# Fitting a helical minibinder to a DUF1440 protein

The starting design is a 94-residue minibinder that lays its second helix against the target, a DUF1440 domain-containing protein. Nothing here is measured in a lab: every structure and every outcome is a computer prediction.

Target sequence: MSRRTTVPEQPARPFPVGTWVLYGCGAGLLGVAAMTVGEKIEQYFTGRPSSYVPAHTLERLLSFPTRPDNERFGLNMAMHYGQGAVAAVIRAFMSVNGIRGPFADFMFISVRLMIDQTLENWTGVGAPPWTWPVNEQIIDVLHKAVYAFVTGYFTDRWLQ

Starting binder: MSKIEKYIERTEEAIELFKELPSSYQYEFRYYSFMLEMDFKEKNKGDEEAIEKALEITEEAIEALKKLPKKEAKEFIKKKIEEYRAFVEAELAQ

In silico complex, binder last:
């Protein structure tokens, strides 16, 4: 006779909206930090300059004048990290609704790419991605993959 | 055809021709041409002298790619892209 019963473990507590939003933002900041390291490594080998597209996107969104990159470092970092933190709220929403794991991270790559392209194309700052050289497209997807997988690791771990 | 419209048209042609060059050349050219276009639109009637100068640099790069041996064209266009970047950065800083 089996002594084991199928009694569920203590049920997971629901996360208040503010809690999982904050954890999402935190995970997103860590994801952007990882992506930034990956970008610096890639740029060391490719010679590709740092992107100030985030800064100029925010210029258009906030109606700031277009200025040279050397005047926009602060705005660029603010948008770079801010956009990643805000986008990660979507990944946190996936985690709290049971959409987890590497497949969820893969889906999140597409979500992040769509957000970026919509903002950059709507503001006019970024050329449409189908006009980019293929290697630029590949590089962009790889960096967003780093962001998505690191972010999803933390949202899944923190929002169980 | 207005100067800004001709500049945009020639810029698009240059971007297509630059596909056979290292990708950093095409990237920098596209990036700074867009920034100059935005600066022109922001100034409401813009600085047509700046557009004319940018167009001259663009035309020189196109002609070099068409007329020079590939190695010489790459070296010339690299210098022109550096000149273009410096010009646009100075224009934006005004």
């Amino acid at each position: 006779m089996s002594r084991r019963t199928t009694v569920p473990e203590q049920p997971a507590r629901p996360f208040p909206v503010g809690t999982w939003v904050l954890y999402g933002c935190g995970a997103g900041l860590l994801g952007v930090a990882a992506m930034t390291v990956g970008e610096k490594i890639e740029q060391y080998f490719t010679g590709r300059p740092s992107s100030y597209v985030p800064a100029h996107t925010l210029e258009r969104l906030l109606s700031f004048p277009t200025r040279p990159d050397n005047e926009r470092f602060g705005l660029n970092m603010a948008m770079h990290y801010g956009q990643g933190a805000v986008a990660a709220v979507i990944r946190a929403f996936m985690s709290v609704n049971g959409i987890r794991g590497p497949f969820a991270d893969f889906m999140f790559i597409s979500v992040r790419l769509m957000i970026d392209q919509t903002l950059e194309n709507w503001t006019g700052v970024g050329a449409p991605p189908w006009t980019w050289p293929v290697n630029e497209q590949i590089i962009d997807v790889l960096h967003k993959a780093v962001y998505a997988f690191v972010t999803g690791y933390f949202t899944d771990r923190w929002l169980q | 055809m207005s100067k800004i419209e001709k500049y945009i048209e020639r810029t698009e042609e240059a971007i297509e021709l630059f596909k056979e060059l290292p990708s950093s050349y095409q990237y920098e050219f596209r990036y700074y041409s867009f920034m100059l276009e935005m600066d022109f639109k922001e100034k409401n009637k813009g600085d047509e002298e700046a557009i004319e100068k940018a167009l001259e640099i663009t035309e020189e790069a196109i002609e070099a790619l068409k007329k020079l041996p590939k190695k010489e064209a790459k070296e010339f266009i690299k210098k022109k892209i550096e000149e273009y970047r410096a010009f646009v950065e100075a224009e934006l800083a005004q």

Along binder helix 2, Tyr31 rests against target Val53 and His56 and hydrogen bonds to His56 and Asp69. Binder Phe34 covers target Gly124 and Val125, and binder Met35 leans on His56. Binder Glu42 forms a salt bridge with target Arg60 and meets Pro65 and Thr66, while the binder's tail lies along target Thr66 to Pro68.

Every mutation is in the binder. Each mutant is made from, and compared with, the best design so far, called the current lead.

## Helix 2 and the loop before it

Does the Y31T, F34M, M35N mutant gain or lose affinity compared with the start?

Result: It is predicted to lose affinity. Threonine is probably too short to make Tyr31's hydrogen bonds to target His56 and Asp69, and two hydrophobic contact residues change along with it. The mutant has no reliable modelled placement, so this explanation is an inference.

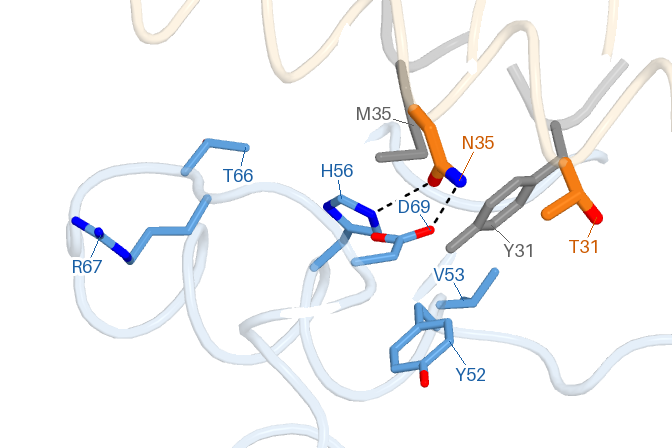
Y31T and M35N near target Val53, His56 and Asp69, with old side chains gray, new ones orange and target residues blue. Throughout, dashed lines are the polar contacts of just the one model drawn; the text follows the consensus of the predictions, so the two can differ.

Does the P22L, Y27Q, K78I mutant hold onto the target as well as the start does?

Result: No, it is expected to hold on less well. None of the original residues touches the target steadily, and the mutant's position is uncertain, so contacts do not explain the loss.

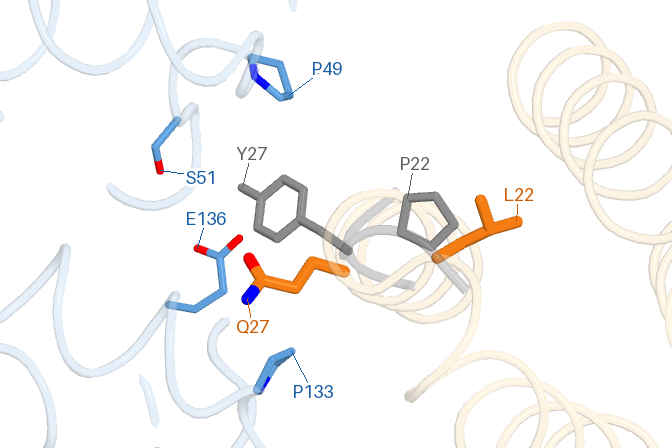
Y27Q and P22L, overlaid on the earlier pose, near target Pro49, Ser51, Pro133 and Glu136.

How do Y31Q, F34W and T58V change affinity?

Result: They probably raise it, and this mutant becomes the current lead. Gln31 trades the tyrosine's contacts for a hydrogen bond to the backbone of target Ala127. Trp34 lies along target Gly126 to Pro128, bonding to the Gly126 backbone, while position 58 stays out of contact. The binder shifts: its Glu42 leaves target Thr66, and its Ser23 and Ser24 reach target Glu136. No single mutation can take the credit.

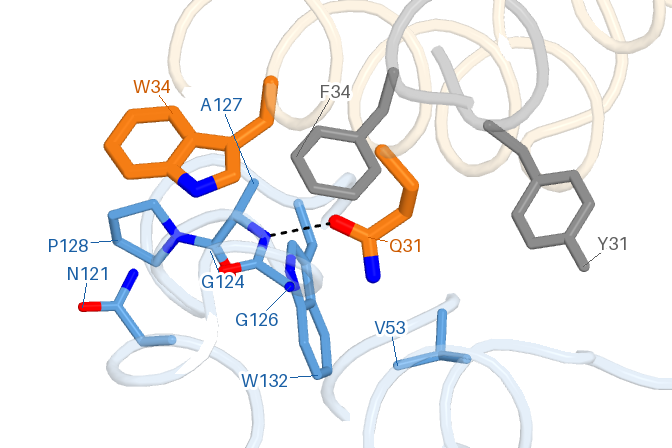
Y31Q and F34W beside target Val53, Gly126, Ala127 and Pro128.

If the W34F mutant were built, would it beat the current lead?

Result: Most likely, yes, and it is carried forward. The restored Phe34 gives up tryptophan's hydrogen bond but covers the whole target stretch from Gly124 to Pro128. Glycines leave their backbone exposed, and a plain flat ring seems to fit it well. Binder Arg30 also gains a bond to the backbone of target Thr131.

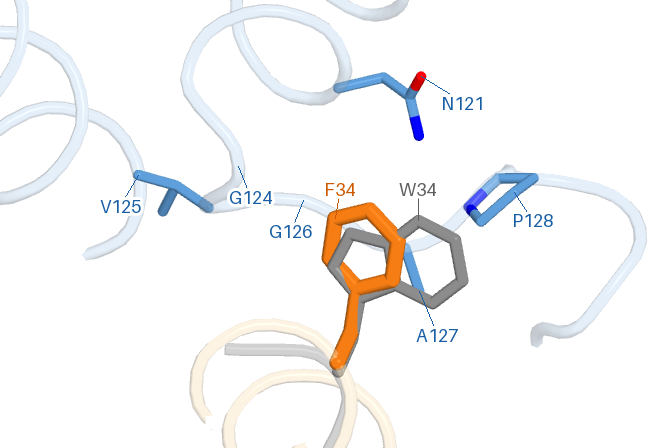
W34F against the target loop from Gly124 to Pro128.

Is the R30V, F34M, L92F mutant a poorer binder than the current lead?

Result: Yes, it is predicted to be far poorer. In the lead, Arg30 touches target Ala127 and Thr131, Phe34 covers the glycine loop, and Leu92 meets target Thr66. The mutant cannot be placed with confidence, and the three effects cannot be separated.

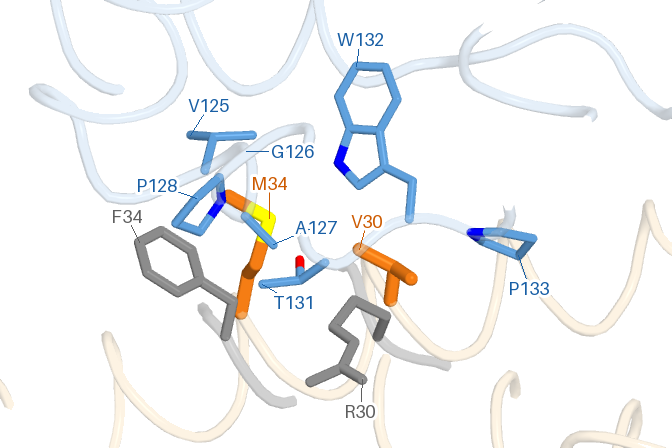
F34M and R30V, overlaid on the earlier pose, near target Val125 to Pro128 and Thr131.

In which direction does Y32E push binding?

Result: Sharply downward, by prediction. Tyr32 hydrogen bonds to target His56 and Asp69 in the lead, as Tyr31 does in the start. No dependable pose emerges for the mutant, but glutamate removes the ring and would plausibly bring a negative charge toward the negative Asp69.

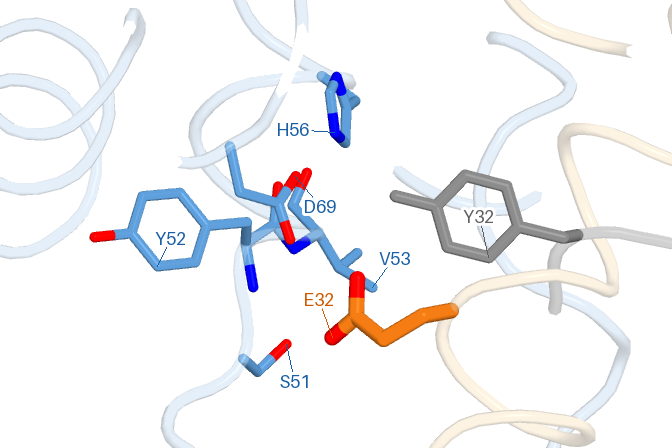
Y32E, overlaid on the earlier pose, near target Val53, His56 and Asp69.

## Helix 2 from Glu136 to the target's glycine loop

Does the S23V, S24N, Q26W mutant gain or lose affinity?

Result: It loses predicted affinity. Val23 cannot make serine's hydrogen bond to target Glu136, and Asn24 leaves Glu136 for target Gly47 and Arg48. Trp26 adds contact with target Trp132, but the binder shifts and its Tyr27 leaves Trp132 and Glu136. The new contacts apparently do not repay those lost.

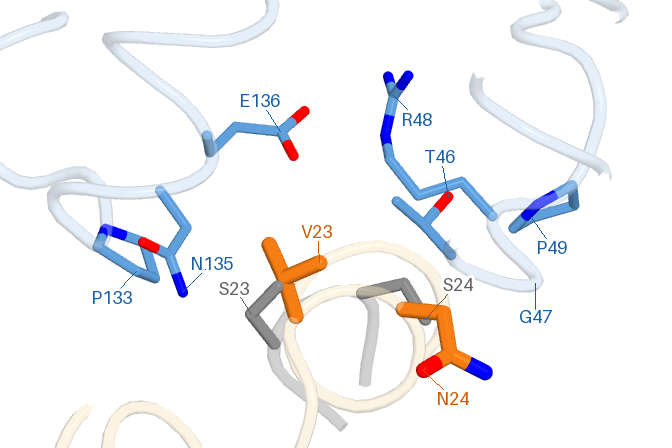
S23V and S24N near target Gly47, Arg48 and Glu136.

Does the S23T, F34Y mutant hold on as well as the current lead?

Result: No, its modelled hold is weaker. Thr23 keeps the hydrogen bond to target Glu136 and adds one to Asn135, and Tyr34 adds one to the backbone of target Asn121. Binder Tyr32, however, loses its bond to target His56. New hydrogen bonds need not pay off, since polar groups must give up water to form them.

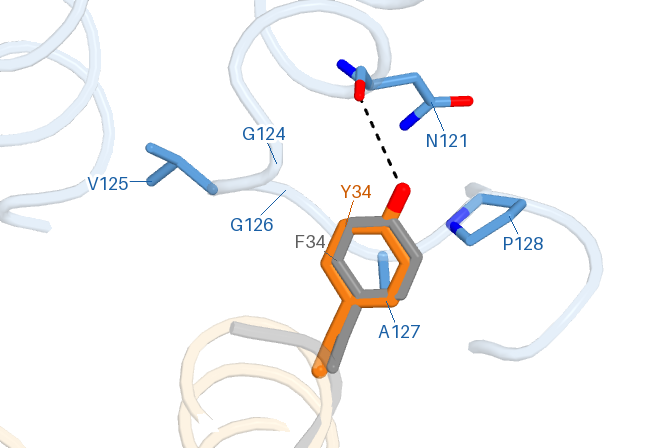
F34Y beside target Asn121 and Gly124 to Pro128.

How do M38F and R85K change affinity?

Result: They probably raise it a great deal, and both join the current lead. Where Met38 touches only target Gly124, Phe38 covers Thr123 too. On helix 4, Arg85 merely grazes target Asp69, whereas Lys85 forms a salt bridge with it. Binder Asp39 also pairs with target Arg60. Broader packing and better charge pairing may both contribute.

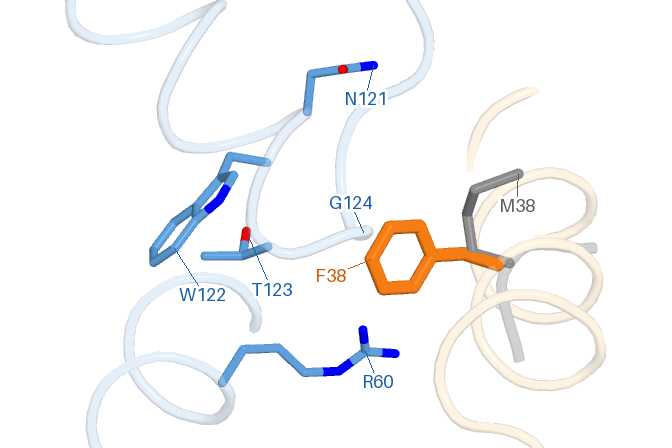
M38F near target Arg60, Thr123 and Gly124.

If the S23W, F38Q mutant were built, would it outdo the current lead?

Result: Probably not; it is expected to fall far short. Bulky Trp23 loses serine's bond to target Glu136 and lies against Thr46, Asn135 and Ile139 instead. Gln38 keeps target Gly124 but lets go of Thr123, and target Arg60 switches partners from binder Asp39 to Glu42. Either mutation could be responsible.

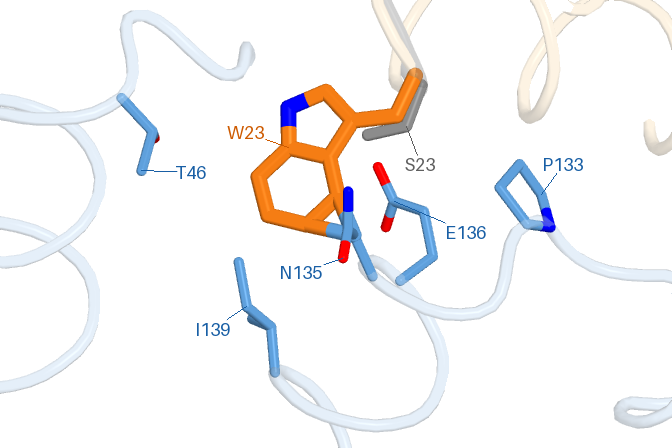
S23W among target Thr46, Asn135, Glu136 and Ile139.

Does F34Y alone make a poorer binder?

Result: Yes, a poorer one by prediction. Tyr34 keeps the ring's contacts and again hydrogen bonds to the backbone of target Asn121. Elsewhere, binder Tyr32 gains a bond to target Asp69 and binder Ser24 slips off target Pro49. The contacts give no clear cause, though the hydroxyl may cost more to bury than its bond returns.

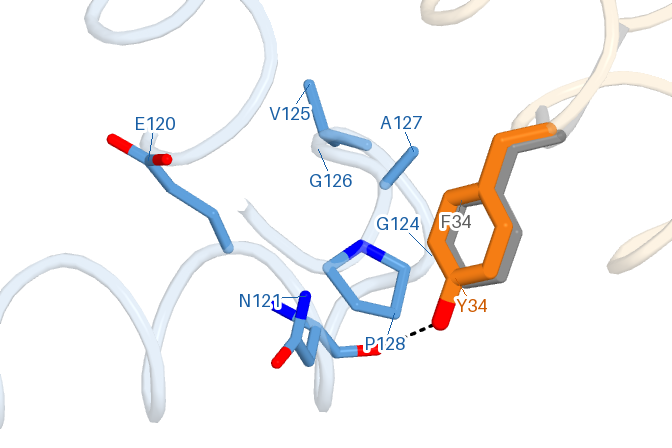
F34Y with target Glu120, Asn121 and Gly124 to Pro128.

In which direction does Y27F push binding?

Result: Predicted binding stays about where it is, and the current lead keeps Tyr27. Phe27 preserves the contacts with target Trp132 and Glu136 and adds Pro133, which suggests that the hydroxyl contributes little.

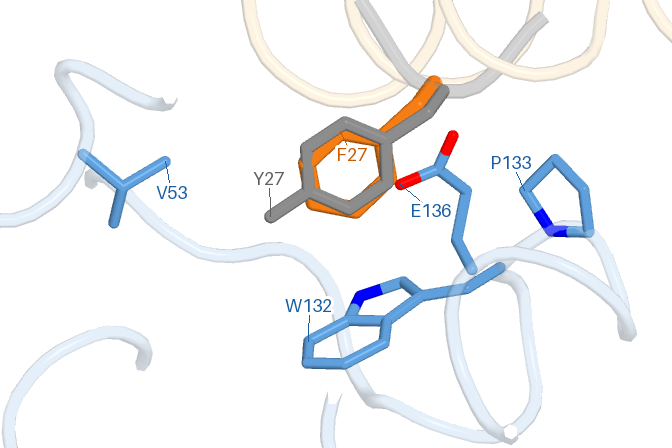
Y27F beside target Trp132, Pro133 and Glu136.

## Helix 4 and the contact face of helix 2

Does the S23P, E89D mutant gain or lose affinity?

Result: It is computed to lose affinity. Pro23 has no hydroxyl for target Glu136 and touches only Asn135. Asp89 keeps contact with target Pro68 without Glu89's close approach to the like-charged Asp69, but binder Lys85 loses its salt bridge there. The lost polar links may outweigh the eased repulsion.

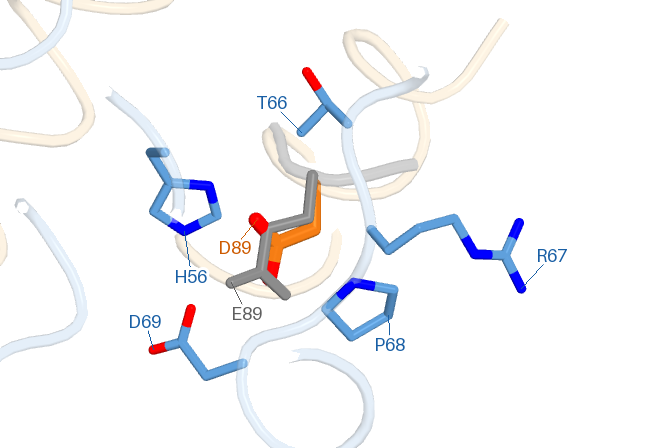
E89D near target Arg67, Pro68 and Asp69.

Does the S24I, Q31K mutant keep the current lead's hold on the target?

Result: No, it is predicted to hold on far less well. In the lead, the Ser24 backbone bonds to target Glu136, and Gln31 bonds to the backbone of target Ala127. A branched side chain and a new charge could disturb these links, but the mutant's pose is too uncertain to tell.

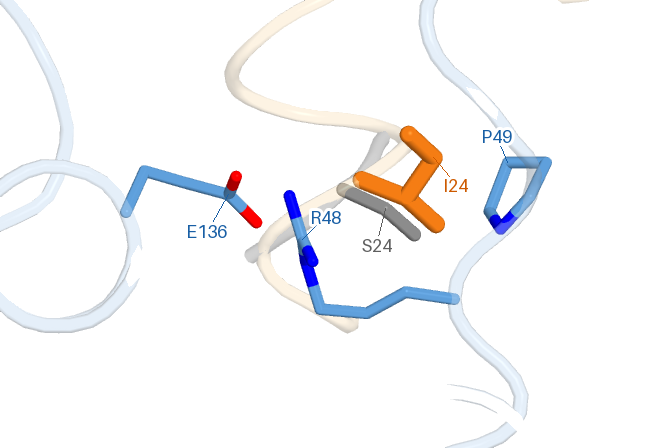
S24I, overlaid on the earlier pose, near target Arg48, Pro49 and Glu136.

How do S24H and M35Q change affinity?

Result: They probably lower it steeply. His24 keeps the backbone bond to target Glu136 and adds contact with Arg48. Gln35 stays on target Val125 and bonds to its backbone, although a polar amide may suit that greasy side chain less than methionine does. Helix 4 also loses contacts: binder Lys85 parts from target Asp69, and binder Glu89 from target Pro68.

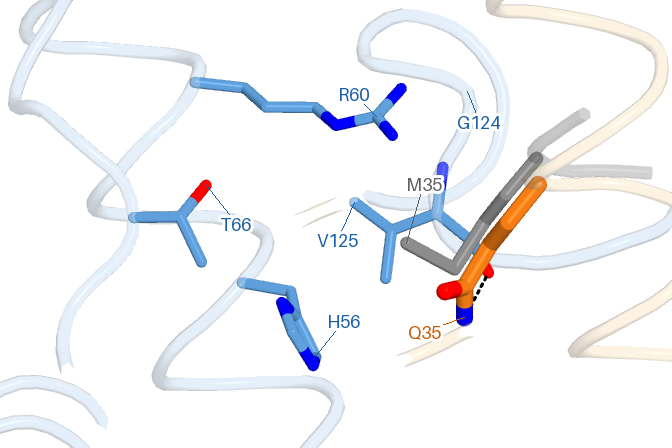
M35Q near target His56, Gly124 and Val125.

If the Y27N, A93Q mutant were built, would it beat the current lead?

Result: Probably not; the prediction puts it far behind. Asn27 still touches target Glu136 but no longer reaches Trp132, and binder Gln31 loses its hold on target Gly126 and Ala127. Position 93 only brushes the target either way, so the missing ring is the likelier cause.

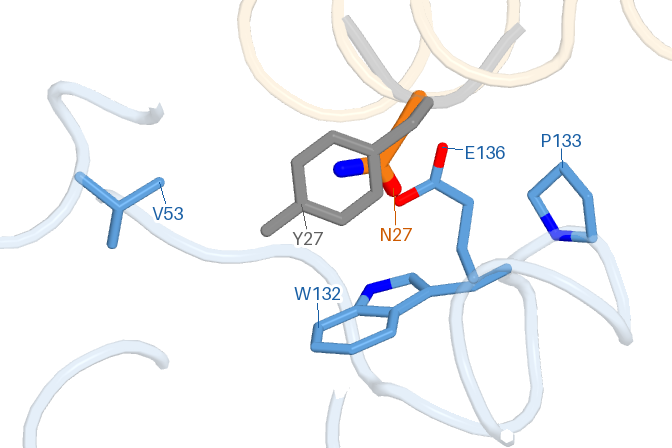
Y27N beside target Trp132, Pro133 and Glu136.

Is the Q26E, E89A mutant a poorer binder than the current lead?

Result: No, it is predicted to bind better, and both mutations are kept. Glu26 touches target Pro133 just as glutamine does. Ala89 sits against target Arg67 and Pro68 and removes a negative charge near Asp69, which gains a hydrogen bond from binder Tyr32. Reduced repulsion is a plausible reason, though neither mutation is tested alone.

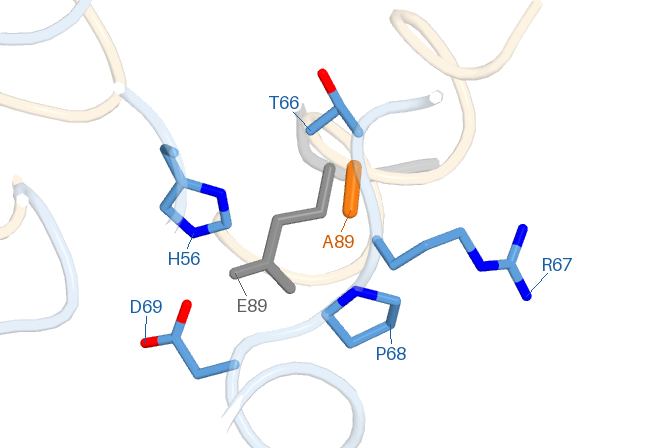
E89A near target Arg67, Pro68 and Asp69.

In which direction do Q31I and F34N push binding?

Result: Far downward, as modelled. Ile31 still touches target Val53 and Gly126 but cannot make glutamine's bond to the Ala127 backbone. Asn34 bonds to the backbone of target Gly126 while giving up all of the ring's packing along that loop, which looks like a poor trade.

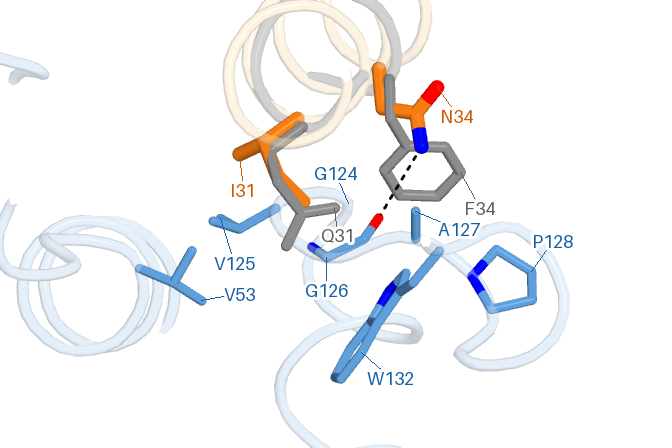
F34N and Q31I near target Val53 and Gly124 to Pro128.

## The whole interface

The best design overall is the Q26E, E89A mutant, which also carries Y31Q, M38F, T58V and R85K. Its interface is modelled with confidence, and it is predicted to bind far better than the start.

Final binder: MSKIEKYIERTEEAIELFKELPSSYEYEFRQYSFMLEFDFKEKNKGDEEAIEKALEIVEEAIEALKKLPKKEAKEFIKKKIEEYKAFVAAELAQ

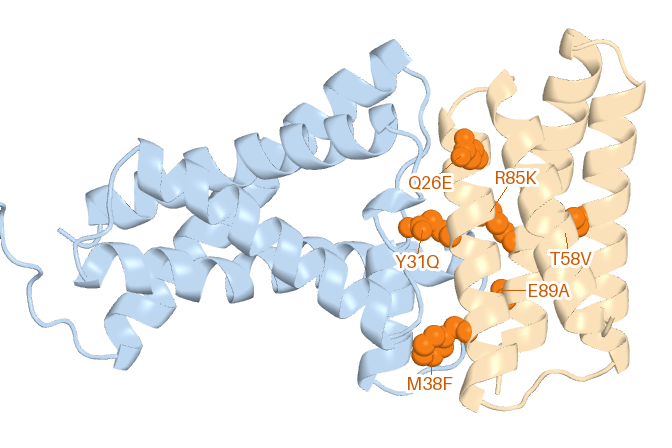
The final complex, with the target pale blue, the binder pale orange and side chains that differ from the start as orange spheres.

The predictions favor a helix that presents hydrophobic side chains to the target stretch from Thr123 to Pro128. At binder position 34, phenylalanine beats both tryptophan and tyrosine, even though each offers a hydrogen bond. Phe38 and Met35 extend that surface and Gln31 bonds to the target backbone, though the evidence for these three comes from combined mutations.

Near target Trp132 to Glu136, the predictions favor small serines at binder positions 23 and 24 and an aromatic ring, tyrosine or phenylalanine, at 27. Around target His56 and Asp69, they favor tyrosine at 32, lysine at 85 and a small neutral residue at 89, with binder Asp39 pairing with target Arg60 nearby.

They argue against adding negative charge near target Asp69, putting bulk at the start of helix 2, and trading well-packed hydrophobic side chains for polar ones, even when the trade brings a new hydrogen bond.